Design review of a minibinder against an ArnR1-like winged helix protein

The target was an ArnR1-like winged helix-turn-helix domain-containing protein from an unclassified Methanothrix, and the sequence used may be one domain of it.

Target sequence: MPSRRSRDQLVCIILTICLGEGATKTKIIYDAGLNFNTVKSYLGLLIRKGLIEVVQGDLIRYKTTPKGEKALRCLKELEAIYS

The site combined a helical face with neighbouring loops and a strand. The target's helices carried the basic Lys25, Lys27 and Lys40 alongside Thr26, Ile29, Tyr30 and Phe36. Its loops supplied Thr24, Asn35, Asp58 and Leu59, and the strand supplied Ile60. The binder, 72 residues long, met this surface with its second and third helices.

Starting design: MSKEIKKELLERIIEKGATLSDVADVFDEIELEYGIDEEEEDPYYGFFDEILRKLKNKTKKERIKILLSLMQ

Backbone model:
């Protein structure tokens, strides 16, 4: 069975879920298969690094920024090298 | 988190059909309607975590029983 997902894998998953129009917290938790505290921690980090932005509206959404898209591409390239 | 909001969450989840996607939708709907302040965020999403965990790999009939038991 696969081992525990790495930090970089979780960052990739969250950045992917938040592409396009973005996602609410419930959708990130549900789609990533993570608990709330883990998602909250990763969102905090990604926002501080400018990889995700908060989109204000009736519900708050988390959207991958252009910098986040670049980071996602870099992480995927690095993963391909190590495979 | 108030007992009224908890009860309403559970009632709406049952009404929608108790899929995990329904749970996520209902929590979003309630957050939109009532707002969730910073003090209520951890218990609110903690309850979301709890429901997802309890309903995982259950039949619809089992899910309805679990949700009804949580309303008490």
């Amino acid at each position: 069975m696969p081992s525990r997902r790495s930090r970089d894998q979780l960052v990739c998953i969250i950045l992917t879920i938040c592409l396009g129009e973005g996602a609410t917290k419930t959708k990130i938790i549900y789609d990533a298969g993570l608990n709330f505290n883990t998602v909250k921690s990763y969102l905090g980090l990604l926002i501080r690094k400018g990889l995700i932005e908060v989109v204000q509206g009736d519900l708050i959404r988390y959207k991958t920024t252009p910098k986040g898209e670049k980071a996602l591409r870099c992480l995927k390239e690095l993963e391909a090298i190590y495979s | 988190m108030s007992k009224e909001i908890k009860k309403e969450l559970l009632e709406r989840i049952i009404e929608k059909g108790a899929t995990l996607s329904d749970v996520a939708d209902v929590f979003d709907e309630i957050e939109l309607e009532y707002g969730i302040d910073e003090e209520e965020e951890d218990p609110y999403y903690g309850f979301f975590d709890e429901i997802l965990r309890k309903l995982k790999n259950k039949t619809k009939k089992e899910r309805i029983k679990i949700l009804l038991s949580l309303m008490q």

Every structure and binding effect described here was computed, and none was measured.

The first mutant was Glu41→Ala, in the binder's third helix, where the glutamate formed salt bridges with the target's Lys25 and Lys40 and lay against Phe36. As I read the prediction, this was a loss for binding, and the starting design was retained. The mutant could not be placed reliably on the target. Alanine has neither charge nor reach, so the likely cause was the removal of an acid that tied two lysines to the binder.

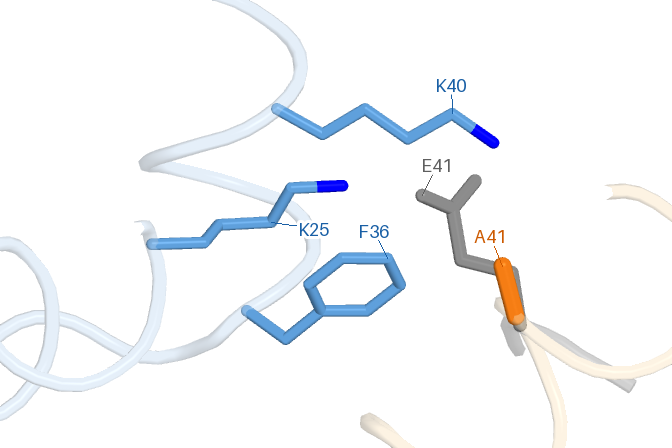
Close-up of Glu41→Ala, with the old side chain gray, the new one orange and the target's Lys25, Phe36 and Lys40 blue. Throughout, dashed lines are the polar contacts of just the one model drawn; a bond that most other predictions lack is treated as absent in the text.

Leu32→Glu altered a second-helix residue that rested on the target's Asp58 and Leu59. The computed verdict was a roughly equivalent binder, and the change was not adopted. The glutamate kept both contacts but put its negative charge near that of Asp58, while the binder's Asp25 and Asp28 lost their salt bridges to the target's Lys27. This suggested that position 32 had some tolerance and that those bridges mattered little.

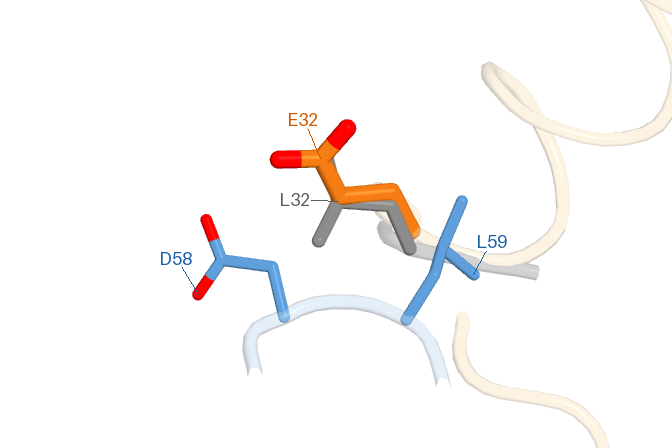
Leu32→Glu, shown with the target's Asp58 and Leu59.

The next mutant combined Leu20→Arg, Leu32→Phe and Phe48→Glu. On the target, the first leucine had touched Tyr30, the second Asp58 and Leu59, and the phenylalanine Thr26 and Ile29. The complex was predicted to hold together far less tightly than with the best design so far, and the changes were dropped. No dependable binding mode emerged. Putting charges at two hydrophobic contacts was a plausible cause, though no single change could be blamed.

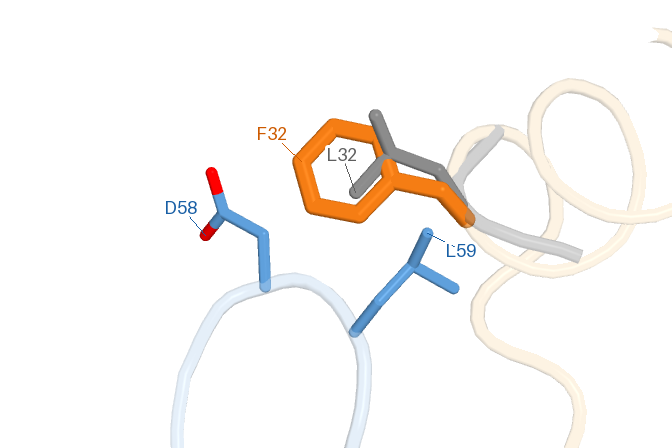
Leu32→Phe with the target's Asp58 and Leu59, the mutant superimposed on the earlier design's pose.

Asp25→Arg, Asp42→Pro and Phe48→Ile came together. The aspartates had paired with the target's Lys27 and Lys40 respectively, and the phenylalanine had covered Thr26 and Ile29. This binder was modelled as much looser than the best design so far and was set aside. Its position on the target was uncertain. An arginine facing a lysine, a proline within a helix and a smaller hydrophobic side chain could each have contributed.

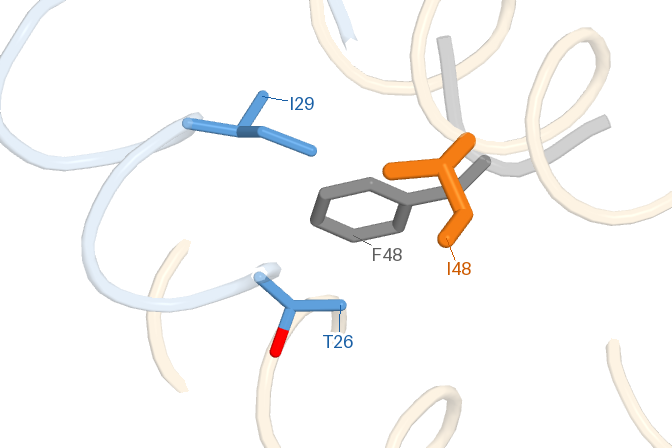
Close-up of Phe48→Ile and the target's Thr26 and Ile29.

Leu32→Lys, Tyr45→Leu and Asp49→Ala spanned both contact helices. The leucine had met the target's Asp58 and Leu59, the tyrosine had leaned on Lys25 and Phe36, and the aspartate had touched Asn35 and Phe36, hydrogen bonding to the latter's backbone. The expected effect was a far looser hold, so the starting design stood. With no trustworthy complex to inspect, I could only infer that losing an aromatic ring and a hydrogen bond weakened the grip around Phe36.

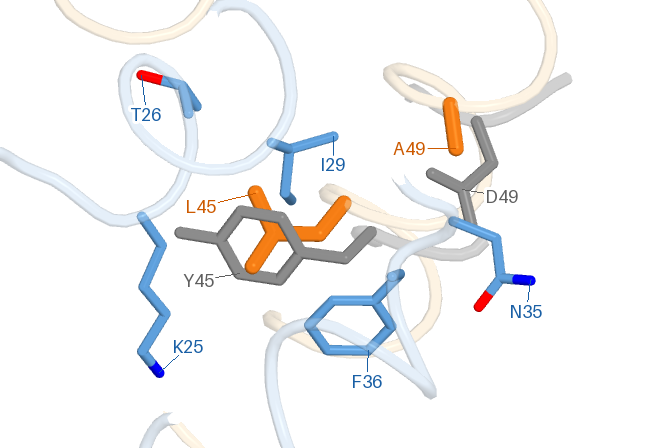
Tyr45→Leu and Asp49→Ala, drawn with the target's Lys25, Thr26, Ile29, Asn35 and Phe36.

Arg63→Lys lay in the binder's fourth helix, where the arginine had no lasting contact with the target. By my reading, it was a predicted gain for binding, and the mutant became the best design so far. The lysine made no lasting contact either, so the interface did not explain the result.

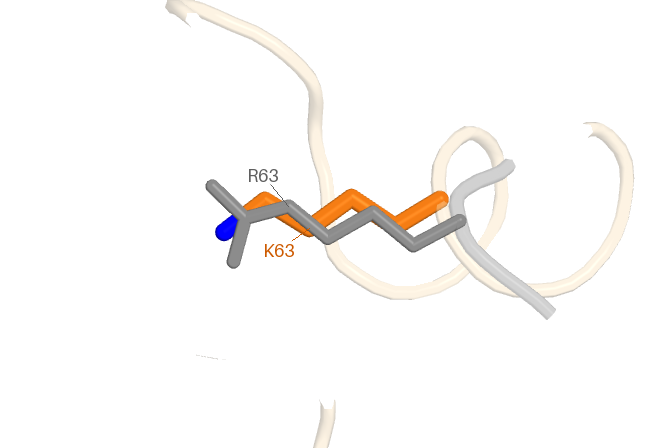
Close-up of Arg63→Lys, with no target residue near enough to be drawn.

Ala24→Met changed a second-helix residue that sat against the target's Thr26 and Lys27. The verdict from the calculation was an improved binder, and the change was carried forward. Methionine kept both contacts and reached the target's Tyr30, probably filling space that alanine had left open. Elsewhere, the binder's Glu31 traded its contact with Leu59 for a salt bridge to Lys25, its Leu32 reached Ile60, and its Tyr45 reached Ile29. The salt bridges to the target's Lys27 disappeared, again suggesting they were dispensable.

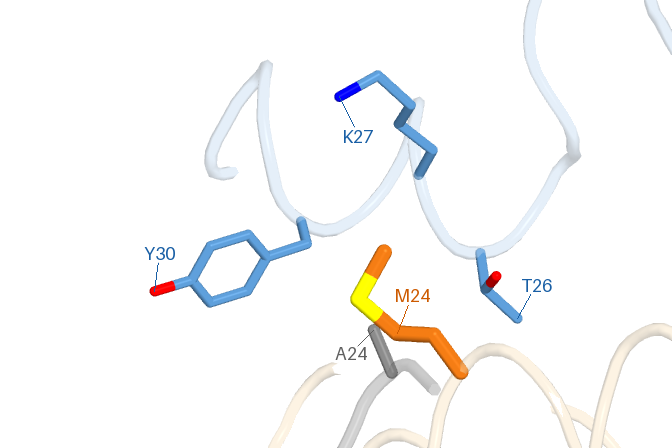
Ala24→Met, shown with the target's Thr26, Lys27 and Tyr30.

Leu20→Ala, Asp28→Thr and Asp42→Leu were then tried together. The leucine had contacted the target's Tyr30, and the binder's Asp42 had paired with Lys40. Its Asp28 had hydrogen bonded to the target's Thr24 and Thr26 while touching Leu59. The modelled complex was far weaker than that of the best design so far, and nothing was kept. No clear arrangement was found. Simultaneous losses of packing, hydrogen bonding and charge pairing seemed likely but could not be separated.

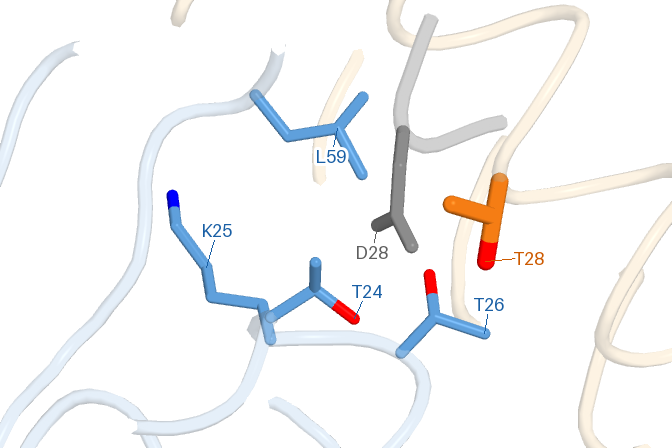
Close-up of Asp28→Thr and the target's Thr24, Lys25, Thr26 and Leu59.

Leu32→Val replaced a leucine that by then lay against the target's Gln56 and Ile60. This binder was predicted to be tighter than the best design so far and took its place. Valine nestled against the target's Leu59 and Ile60. The binder's Asp49 picked up a contact with Asn35, while its Tyr45 lost the one with Ile29. The compact branched side chain may simply have fitted the two aliphatic residues better, since the earlier glutamate result argued against hydrophobicity alone.

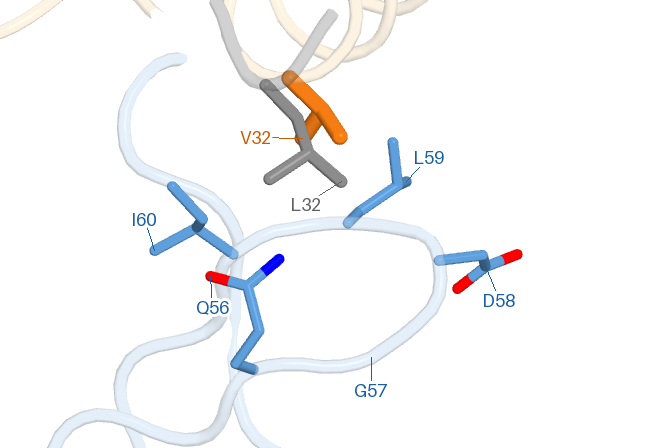
Leu32→Val, drawn with the target's Gln56, Gly57, Asp58, Leu59 and Ile60.

Another mutant carried Asp28→Glu, Asp42→Met and Tyr45→Glu. In that order, the old residues had engaged the target's Thr24, Thr26 and Leu59, its Lys40, and its Lys25 and Phe36. The computed hold on the target was much looser, and the mutant was discarded. Its placement was unresolved. A longer acid may have fitted the threonines poorly, but the loss of a charge at 42 or a ring at 45 could equally have been responsible.

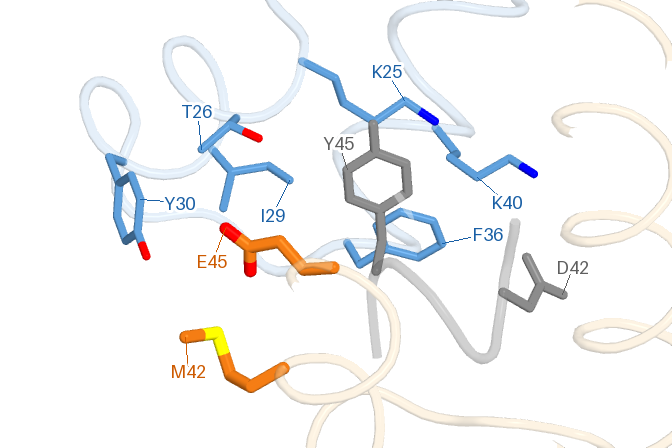
Tyr45→Glu and Asp42→Met, shown with the target's Lys25, Thr26, Ile29, Tyr30, Phe36 and Lys40.

Glu41→Ile returned to the acid that bridged the target's Lys25 and Lys40 beside Phe36. I read the prediction as a large loss for binding, so glutamate stayed. Isoleucine found no persistent partner. The binder's Leu20 and Met24 both left Tyr30, and Met24 also left Lys27. New contacts, from the binder's Asp42 to Lys25, Val32 to Asp58 and Met24 to Thr26, evidently did not compensate. Together with the alanine mutant, this suggested that the carboxylate helped position the whole binder, a job neither nonpolar side chain could do.

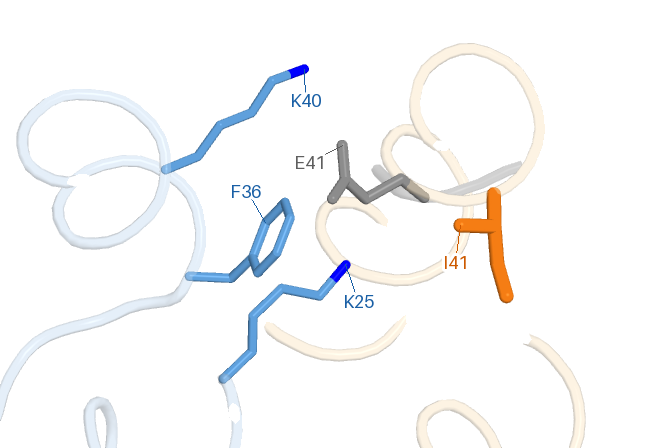
Close-up of Glu41→Ile and the target's Lys25, Phe36 and Lys40.

Met24→Ala shortened the side chain lying across the target's Thr26, Lys27 and Tyr30. The predicted verdict was a severely impaired binder, and methionine was retained. Alanine only grazed Thr26, and the binder's Val32 lost contact with Ile60. This supported the idea that a long side chain at 24 helped seat the second helix.

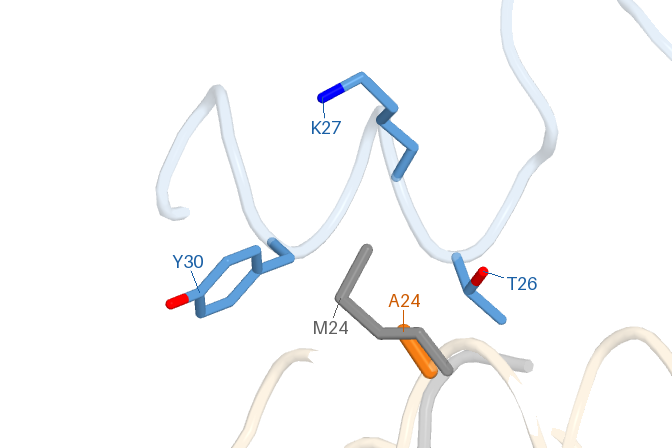
Met24→Ala, drawn with the target's Thr26, Lys27 and Tyr30.

Met24→Leu, Glu31→Gln and Glu41→Trp followed. The methionine had covered the target's Thr26, Lys27 and Tyr30. The binder's Glu31 had paired with Lys25 and touched Ile60, and its Glu41 had engaged Lys25, Lys40 and Phe36. The complex was computed to be far less tight than that of the best design so far, which stayed in place. Leucine preserved methionine's partners, but glutamine touched only Leu59 and tryptophan made no consistent contact. The binder's Glu38 took up Lys25 and Ile60, while its Asp28 lost packing against Thr24. Removal of the two acids seemed the likeliest cause, although this mutant did not isolate it.

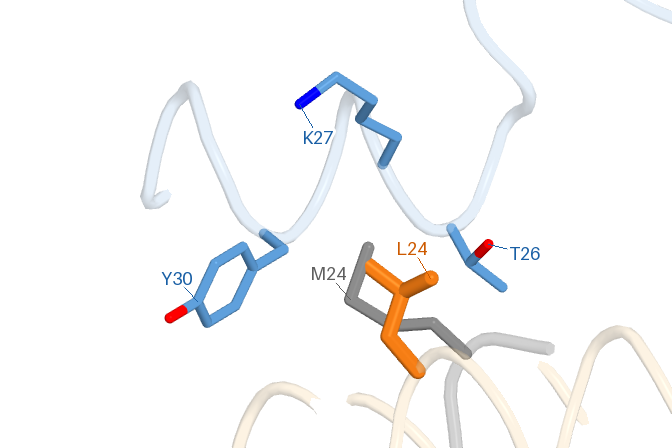
Met24→Leu, shown with the target's Thr26, Lys27 and Tyr30.

Glu41→His, Tyr45→Ile and Leu52→Asn all fell in the third helix. The glutamate and tyrosine had shared the target's Lys25 and Phe36, the glutamate also reaching Lys40, while the leucine had no regular partner. Binding was expected to be far looser than for the best design so far, and the changes were not kept. The model gave no convincing complex. That fitted the earlier losses at position 41, though the other changes may have added to it.

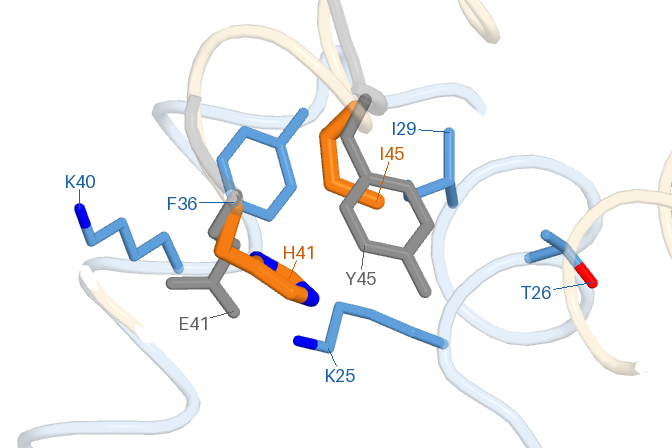
Tyr45→Ile and Glu41→His with the target's Lys25, Thr26, Ile29, Phe36 and Lys40, the mutant overlaid on the earlier design's pose.

Lys3→Glu, Leu20→Met and Leu55→Phe lay in the first, second and third helices respectively. Of the old residues, only Leu20 consistently touched the target, at Tyr30. The modelled effect was a tighter hold, and all three changes were carried forward. Methionine remained against Tyr30 and the binder's Leu52 joined it there, while Glu3 and Phe55 made no stable contacts. Fuller packing around the tyrosine may have helped, as might a more negative binder facing a lysine-rich site, but the credit could not be assigned.

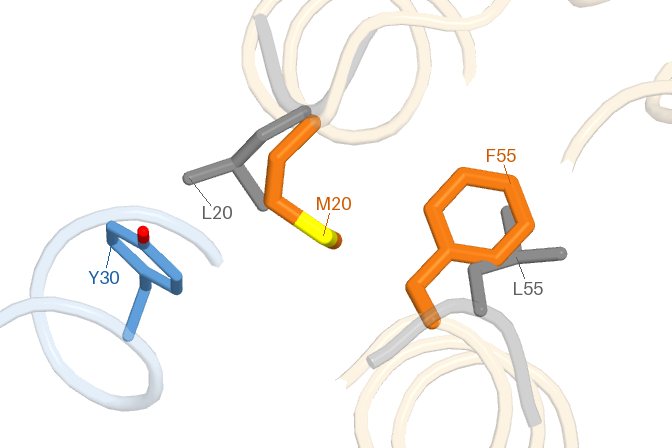
Close-up of Leu20→Met and Leu55→Phe with the target's Tyr30.

Met20→Asp, Glu31→Lys and Asp49→Gly were made on that design. The methionine had rested on the target's Tyr30, the glutamate had engaged Lys25 and Ile60, and the aspartate had held Asn35 and Phe36. To my eye, the prediction showed a large loss for binding, and the mutant was rejected. The binder's Asp20 still touched Tyr30 and added a hydrogen bond, but its Lys31 and Gly49 held nothing steadily, and its Val32 left Ile60. Reversing a charge beside Lys25 and removing the side chain that bonded to the Phe36 backbone were both plausible causes.

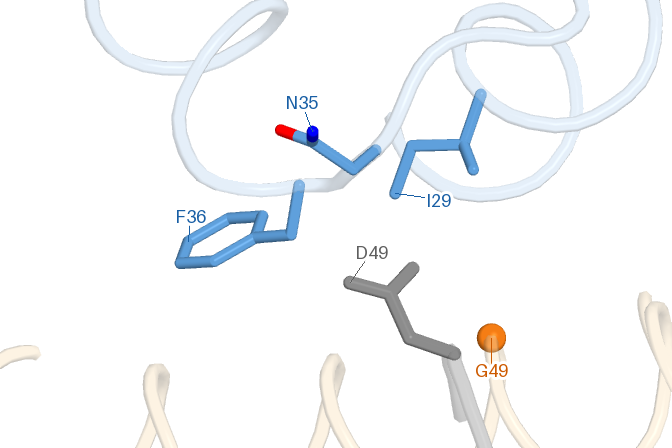
Asp49→Gly, drawn with the target's Ile29, Asn35 and Phe36.

The best design overall carried Lys3→Glu, Leu20→Met, Ala24→Met, Leu32→Val, Leu55→Phe and Arg63→Lys. It was predicted to bind far better than the starting design, with a confidently modelled interface.

Final design: MSEEIKKELLERIIEKGATMSDVMDVFDEIEVEYGIDEEEEDPYYGFFDEILRKFKNKTKKEKIKILLSLMQ

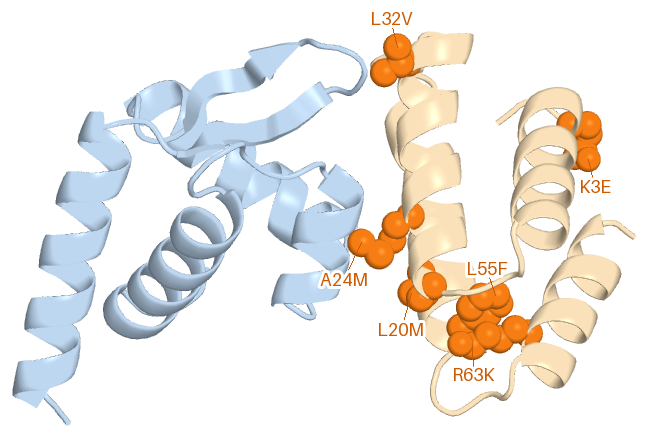
The whole final complex, with the target pale blue, the binder pale orange and the side chains that differ from the start as orange spheres.

The predictions favored a binder that offered acids to the target's Lys25 and Lys40 and nonpolar side chains to the surfaces around Tyr30, Leu59 and Ile60. At the interface, single changes supported glutamate at binder position 41, a long hydrophobic residue such as methionine at 24, and a compact valine at 32. The other preferences rested on modelled contacts and combined changes: aspartates at 28 and 49 for hydrogen bonds, acids at 31 and 42, aromatic rings at 45 and 48, and hydrophobic residues at 20 and 52. Salt bridges to the target's Lys27 appeared optional. The predictions argued against replacing the binder's Glu41, shrinking its Met24 to alanine, or changing several established contacts at once.